Researcher: What surface does this nanobody cover?

Modeller: A patch of helices, strands and loops on Arabidopsis mitochondrial formyltetrahydrofolate deformylase 1 (PURU1). CDR2 meets a helix and its adjoining loop, while CDR3 spreads over hydrophobic strand residues and a charged loop. Every structure and binding outcome here is computed rather than measured.

Researcher: Numbering runs sequentially along each chain, without an antibody scheme.

The target is: GESLDSSVSPVLIPGVHVFHCQDAVGIVAKLSDCIAAKGGNILGYDVFVPENNNVFYSRSEFIFDPVKWPRSQVDEDFQTIAQRYGALNSVVRVPSIDPKYKIALLLSKQDHCLVEMLHKWQDGKLPVDITCVISNHERASNTHVMRFLERHGIPYHYVSTTKENKREDDILELVKDTDFLVLARYMQILSGNFLKGYGKDVINIHHGLLPSFKGGYPAKQAFDAGVKLIGATSHFVTEELDSGPIIEQMVESVSHRDNLRSFVQKSEDLEKKCLTRAIKSYCELRVLPYGTNKTVVF

The starting binder is: EVQLVESGGGLVQPGGSLRLSCAASGFTFSSYAMAWYRQAPGKGRELVAGITESGWTSYAKSVKGRFTISRDNAKNTLYLQMNSLRPEDTAVYYCAKTGRRYGPFYYFDYWGQGTLVTVSS

Modelled complex:
Amino acid sequence: GESLDSSVSPVLIPGVHVFHCQDAVGIVAKLSDCIAAKGGNILGYDVFVPENNNVFYSRSEFIFDPVKWPRSQVDEDFQTIAQRYGALNSVVRVPSIDPKYKIALLLSKQDHCLVEMLHKWQDGKLPVDITCVISNHERASNTHVMRFLERHGIPYHYVSTTKENKREDDILELVKDTDFLVLARYMQILSGNFLKGYGKDVINIHHGLLPSFKGGYPAKQAFDAGVKLIGATSHFVTEELDSGPIIEQMVESVSHRDNLRSFVQKSEDLEKKCLTRAIKSYCELRVLPYGTNKTVVF
Amino acid sequence: EVQLVESGGGLVQPGGSLRLSCAASGFTFSSYAMAWYRQAPGKGRELVAGITESGWTSYAKSVKGRFTISRDNAKNTLYLQMNSLRPEDTAVYYCAKTGRRYGPFYYFDYWGQGTLVTVSS
Repeated sequence: GESLDSSVSPVLIPGVHVFHCQDAVGIVAKLSDCIAAKGGNILGYDVFVPENNNVFYSRSEFIFDPVKWPRSQVDEDFQTIAQRYGALNSVVRVPSIDPKYKIALLLSKQDHCLVEMLHKWQDGKLPVDITCVISNHERASNTHVMRFLERHGIPYHYVSTTKENKREDDILELVKDTDFLVLARYMQILSGNFLKGYGKDVINIHHGLLPSFKGGYPAKQAFDAGVKLIGATSHFVTEELDSGPIIEQMVESVSHRDNLRSFVQKSEDLEKKCLTRAIKSYCELRVLPYGTNKTVVF
Repeated sequence: EVQLVESGGGLVQPGGSLRLSCAASGFTFSSYAMAWYRQAPGKGRELVAGITESGWTSYAKSVKGRFTISRDNAKNTLYLQMNSLRPEDTAVYYCAKTGRRYGPFYYFDYWGQGTLVTVSS
């Protein structure tokens, strides 16, 4: 007879697979069959095929038994499919097995983004390891944020900078073991030499709706212009200021009843949420490069 | 400055072979994925073959089994061995290198000037 052996119940864990190739008939079927053949179950599946490019993008979320489908075999099986479609871009993450992304956070005077990220990180809502916080502003050890960092063993590095001495070699040494860098209101412009030397992604928060209101004072520009919408933009950093591929944008309505202080407060509230959402999307493999300066964000 | 210099193109008869080379400089070659693209007249660039920094390879369906991508990290050189060439393989072949990624994928944003391969009788 048949029996169910409850003592051998599988422990299912989540996996994410992202894929990019030239478009062809049957890609979704092949990818889904791969997961199903190993006993995995798809919980979500996103596809984007641009009208004019003949290319295919997908992101799948699934659960699987890592005893039945070992982590290295997951990589090999998806790579075999990538070879079938002539693709280099096939990436799997398994959050419960794979190391979290290591990040460093850079900021200047204002800490509203840092505080929000630390809060979300503490709550388990930001899937990163924060290796350090770097700032060109010194902070007293008795402040809430500095006590938080000390309590959690996160180093704070004061790196005094000027326009003439950005101390980028010092910063590069501090961040050499990170997976990507987060500019949480770091107001010094990173040079092309820094970006080349770092060689990994750098994600920024801009306090305005790019491409509008570039530069350092978007809230005042928006207030003076009499706008009815303000926003924040999180984007990848390139050598061209405030022009890298956009990851996330958030907006809020404003009116004649908002003074400059209200504009700034609303902008800061948008910035902290926008940056946090962008980092989470990046870590979940939702942000994929597309075209010359665009992203797919699943 | 990143430089990618292709060589080895030329005129060849159908069924023949060519080996393309790409001399790379200005970056740590072993740390980046590399690829060969081609562009036939009147068409867009298409990926022919790619090779990751760890040596994993991938090929377009039209060239699989006929072309082999390889890399020599000691010489900073990328190769494409092209066998059993067909008239459809006529194109300018470009060596390409990843820049910084913008997410999890390889994004090829550095290109050589290309080398012409003509397959005709």

What does Trp56Tyr/Lys97Ala/Tyr107Arg do?

Modeller: Predicted binding is essentially unchanged, so the start remains the working design. In CDR2, Tyr56 still lies against target Gln79 and Gln83, adding Leu88 and hydrogen bonds to the target backbone. In CDR3, Arg107 loses target Pro289 and Gly291, perhaps offsetting that. Position 97 makes no lasting contact.

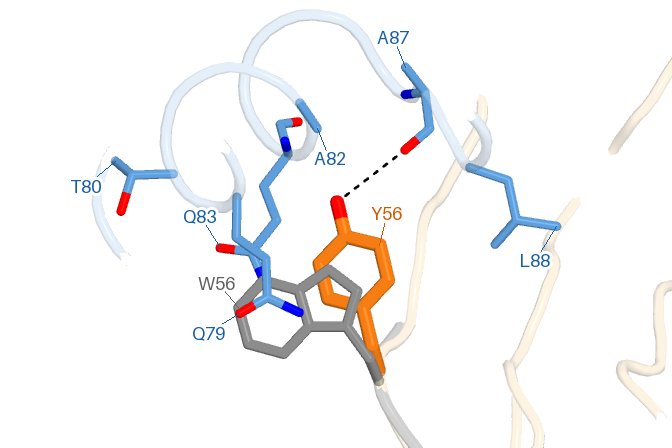
Trp56Tyr near target Gln79, Gln83 and Leu88, with the old side chain gray, the new orange and target residues blue. Dashes in these pictures mark polar contacts in a single prediction; the text counts only contacts that most of the models share.

Researcher: And Ser31Asp/Tyr32His/Tyr107His?

Modeller: It comes out level in the prediction and is set aside. Neither CDR1 edit engages the target. His107 keeps target Pro289 but drops tyrosine's bonds to the Gly291 and Thr292 backbone, suggesting they matter little.

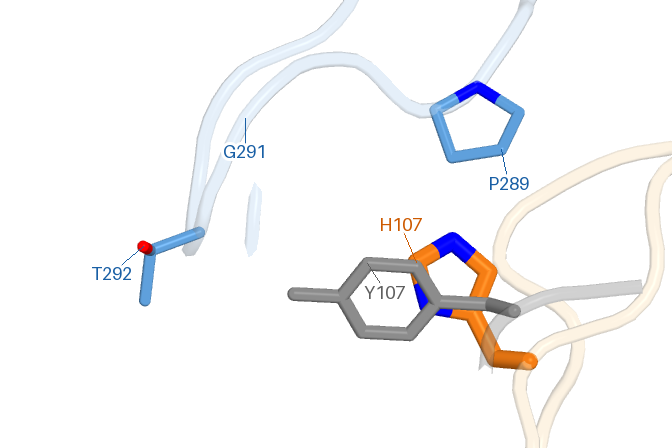
Tyr107His beside target Pro289, Gly291 and Thr292.

Researcher: What about Tyr106Thr alone?

Modeller: Predicted affinity is far lower, so tyrosine stays. It rests against target Asn89 and bonds to it through its own backbone. The ring may brace CDR3, but the variant cannot be placed reliably enough to tell.

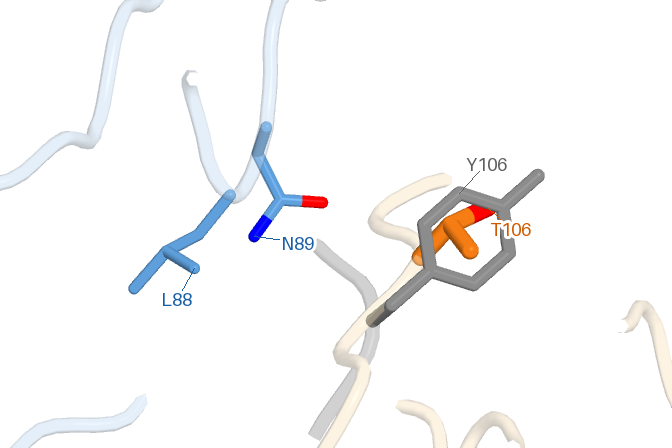
Tyr106Thr beside target Leu88 and Asn89.

Researcher: Phe27Ser/Ser31Asp/Tyr107His?

Modeller: Predicted binding is about the same, and nothing is kept. Binder positions 27 and 31 stay off the target, and His107 only grazes target Gly291 and Thr292, again suggesting a tolerant position.

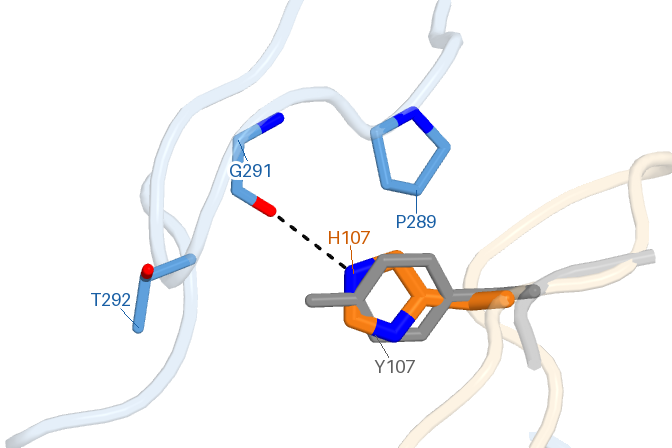
Tyr107His with target Pro289, Gly291 and Thr292.

Researcher: How does Tyr32His/Ser54Lys fare?

Modeller: It comes out ahead in the prediction and becomes the working design. The contacts don't explain why, since neither position steadily touches the target. Elsewhere, binder Ser58 settles against target Ala87, and binder Tyr107 loses its hydrogen bonds.

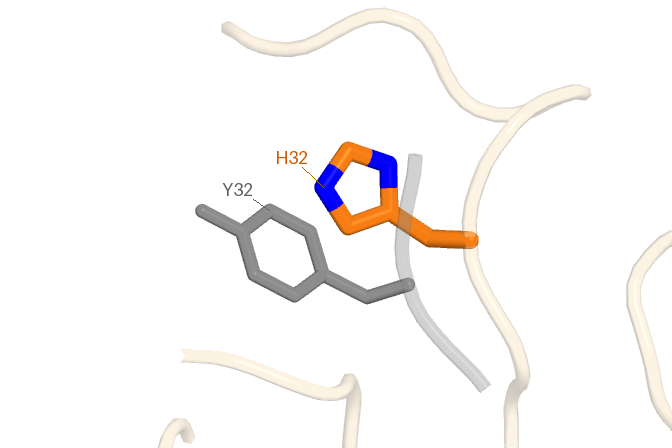
Tyr32His, with no target residue close enough to draw.

Researcher: Gly50Trp/Ser58Met/Pro104Phe/Tyr106Asn?

Modeller: Predicted affinity holds roughly steady, and the working design stands. The pose shifts: Trp50 reaches target Cys21, Val55 and Leu88, while Met58 moves to target Gln22. Phe104 trades proline's hydrophobic partners for target Tyr101 and Tyr282, and Asn106 keeps the backbone bond to target Asn89. New packing may balance the losses.

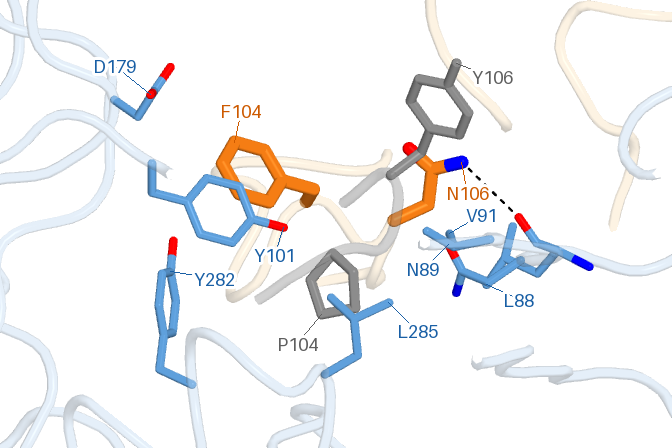
Pro104Phe/Tyr106Asn among target Leu88, Asn89, Tyr101 and Tyr282.

Researcher: What happens with Tyr59Thr/Gly99Thr/Tyr102Leu/Gly103Phe?

Modeller: Predicted binding is reduced, so these are dropped. Positions 59 and 99 hardly touch the target. Backbone bonds to target Asp201 survive, but Leu102 loses target Thr238. Phe103 gains packing while binder Phe105 loses target Val18 and Phe19, so bulk replacing glycine may displace the loop.

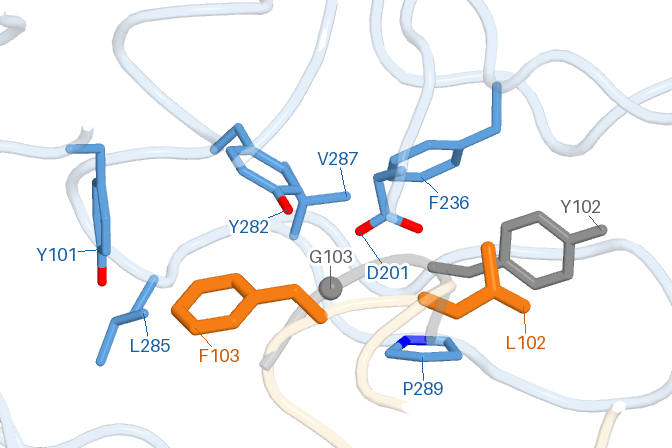
Tyr102Leu/Gly103Phe near target Asp201, Phe236 and Tyr282.

Researcher: Ser31Asp/Lys54Ser/Trp56Tyr/Lys97Ala/Tyr107Arg?

Modeller: Predicted affinity is slightly higher, making this the working design. Where tryptophan only leaned on target Gln79, Tyr56 hydrogen-bonds to it and the Ala87 backbone, also touching Gln83 and Leu88. Arg107 bonds to target Thr292's backbone, and the other edits lack steady contacts. The new bonds may help, though no edit is isolated.

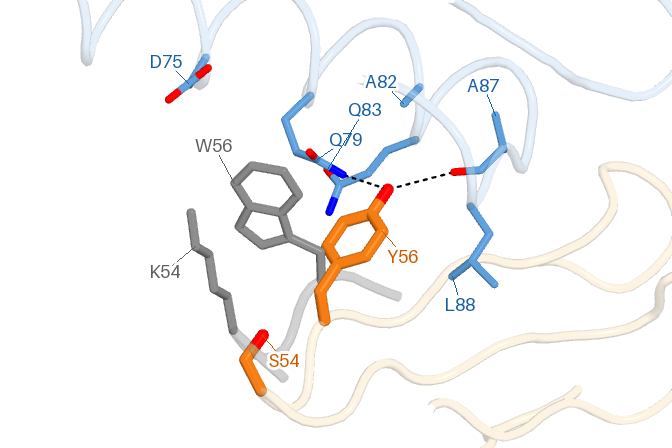
Trp56Tyr/Lys54Ser with target Asp75, Gln79, Gln83 and Ala87.

Researcher: And Tyr56Trp/Arg101Thr/Tyr102Trp?

Modeller: That falls far behind in the prediction and is discarded. Trp56 loses tyrosine's hydrogen bonds, and Thr101, like arginine, merely brushes target Asp201. Trp102 retains target Phe236 and Pro245 but loses Thr238 and the backbone bond to Asp201, possibly because its larger ring fits poorly.

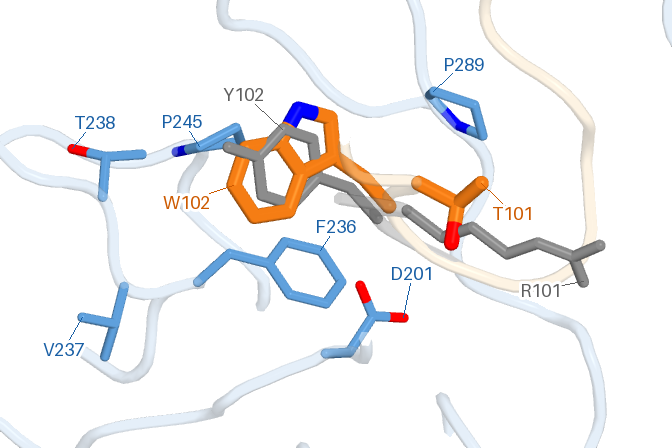
Tyr102Trp/Arg101Thr near target Asp201, Phe236 and Pro245.

Researcher: Ser58Glu by itself?

Modeller: It is expected to reduce affinity sharply, so serine stays. Ser58 bonds to the target backbone at Gly86 and Ala87 and nestles against Leu88. A longer, charged side chain probably cannot fit there, though the variant's pose is uncertain.

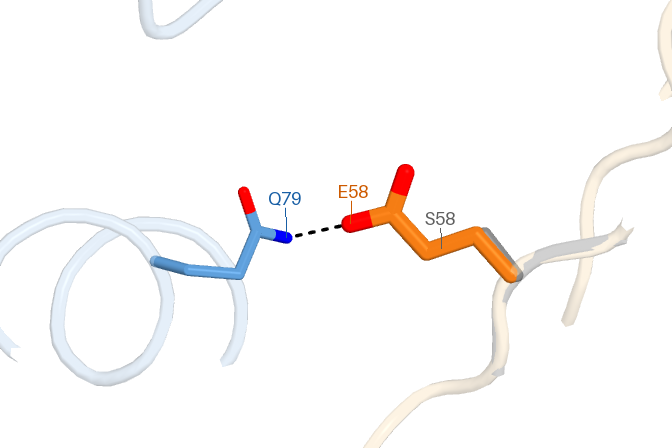
Ser58Glu near target Gln79, with the old binder laid onto the new pose.

Researcher: What about Ser54Lys/Tyr56Trp/Asp109Glu?

Modeller: Predicted binding is improved, and all three enter the working design. Lys54 forms a salt bridge with target Asp75, where serine made no contact. Trp56 gives up tyrosine's hydrogen bonds and lies against target Glu76 and Gln79, while position 109 stays unengaged. The bridge plausibly contributes, although the earlier Lys54 gain came without it.

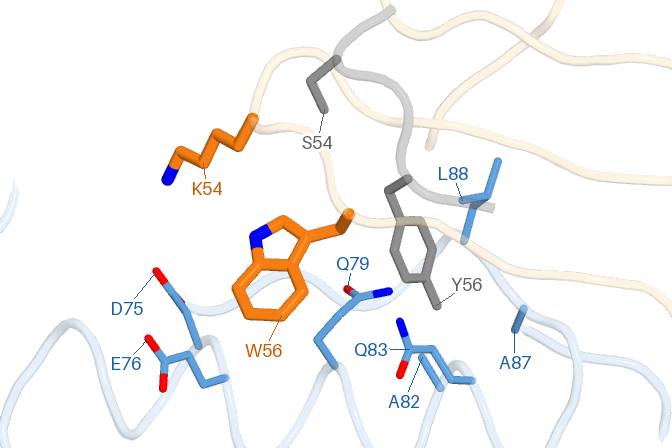
Tyr56Trp/Ser54Lys beside target Asp75, Glu76 and Gln79.

Researcher: Lys54Ser/Arg100Trp/Glu109Asp?

Modeller: Predicted affinity is much lower, so none is kept. Ser54 loses target Asp75. Trp100 touches target Leu195, abandoning arginine's contacts with Gly199 and Lys200 and its salt bridge to Glu239. Position 109 remains unengaged. Lost charge pairing is a likely cause.

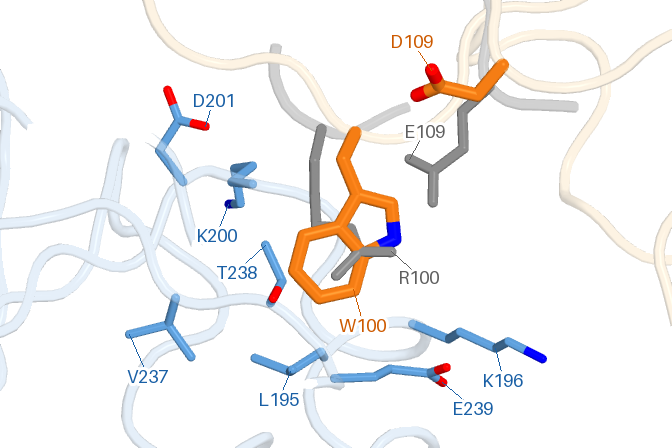
Arg100Trp/Glu109Asp with target Leu195, Lys200 and Glu239.

Researcher: How about Thr52Tyr/Lys61Glu/Glu109Asp?

Modeller: This comes out far behind in the prediction and is dropped. Tyr52 engages target Gln79 and Leu88, where threonine only skimmed Leu88, and framework Glu61 grazes target Arg84. However, binder Ser58, Arg100 and Arg101 lose contacts with target Leu88, Lys200 and Asp201, respectively. The added ring may unsettle both loops.

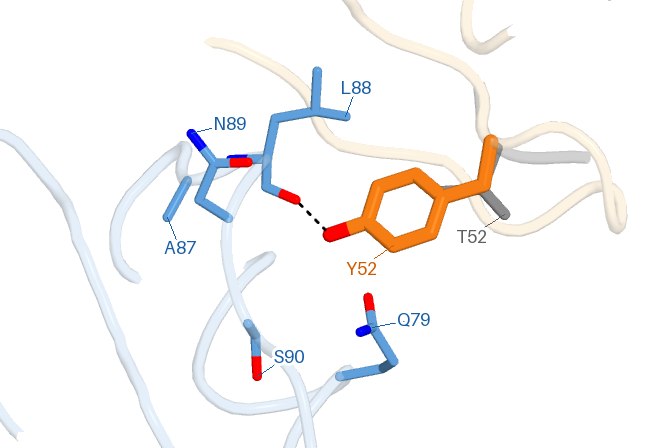
Thr52Tyr near target Gln79 and Leu88.

Researcher: And Trp56Arg?

Modeller: Predicted binding is greatly reduced, so tryptophan stays. Arginine bonds to target Gln79 and the Leu88 backbone but leaves Glu76, while binder Thr57 and Ser58 lose their bonds to target Gln83 and Ala87. An aromatic ring seems to seat CDR2 better than a flexible, charged chain.

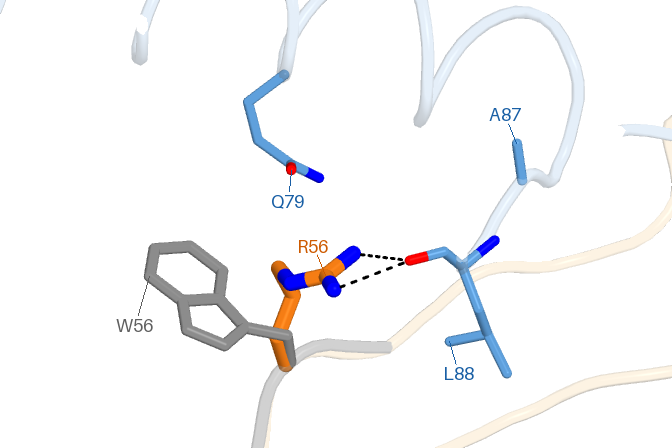
Trp56Arg near target Gln79, Ala87 and Leu88, with the old binder laid onto the new pose.

Researcher: Which design is best overall?

Modeller: The one carrying Ser31Asp/Tyr32His/Ser54Lys/Lys97Ala/Tyr107Arg/Asp109Glu. Its predicted affinity is far higher than the start's, and its interface is modelled confidently.

Its sequence is: EVQLVESGGGLVQPGGSLRLSCAASGFTFSDHAMAWYRQAPGKGRELVAGITEKGWTSYAKSVKGRFTISRDNAKNTLYLQMNSLRPEDTAVYYCAATGRRYGPFYRFEYWGQGTLVTVSS

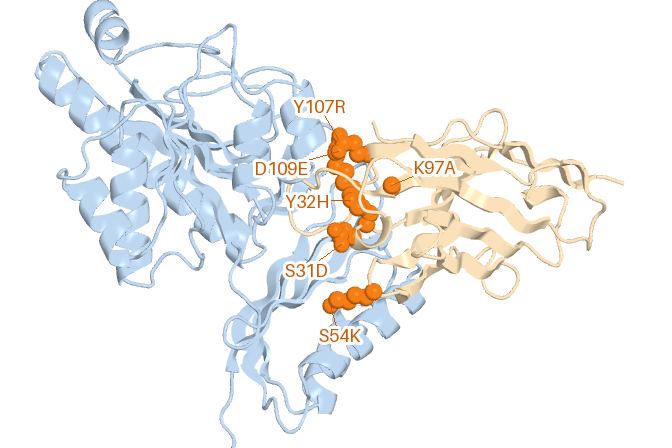
The final complex, with the target pale blue, the binder pale orange and side chains differing from the start as orange spheres.

Researcher: So what does this target want from a binder?

Modeller: In CDR2, the predictions favor lysine at 54 facing target Asp75, tryptophan or tyrosine at 56 against target Gln79, and a small hydrogen-bonding serine at 58.

In CDR3, they favor Arg100 paired with target Glu239, backbone bonds from binder residues 101 to 103 to target Asp201, and Tyr102 against target Phe236. Binder Pro104 and Phe105 cover the hydrophobic patch around target Val18, Val91 and Leu288, while binder Tyr106 and Phe108 cover target Leu88, though no variant tests either phenylalanine.

They disfavor Trp56Arg, Ser58Glu and Tyr106Thr individually. Large rings introduced at binder positions 52, 100, 102 and 103 also look risky, but that evidence comes only from combined edits.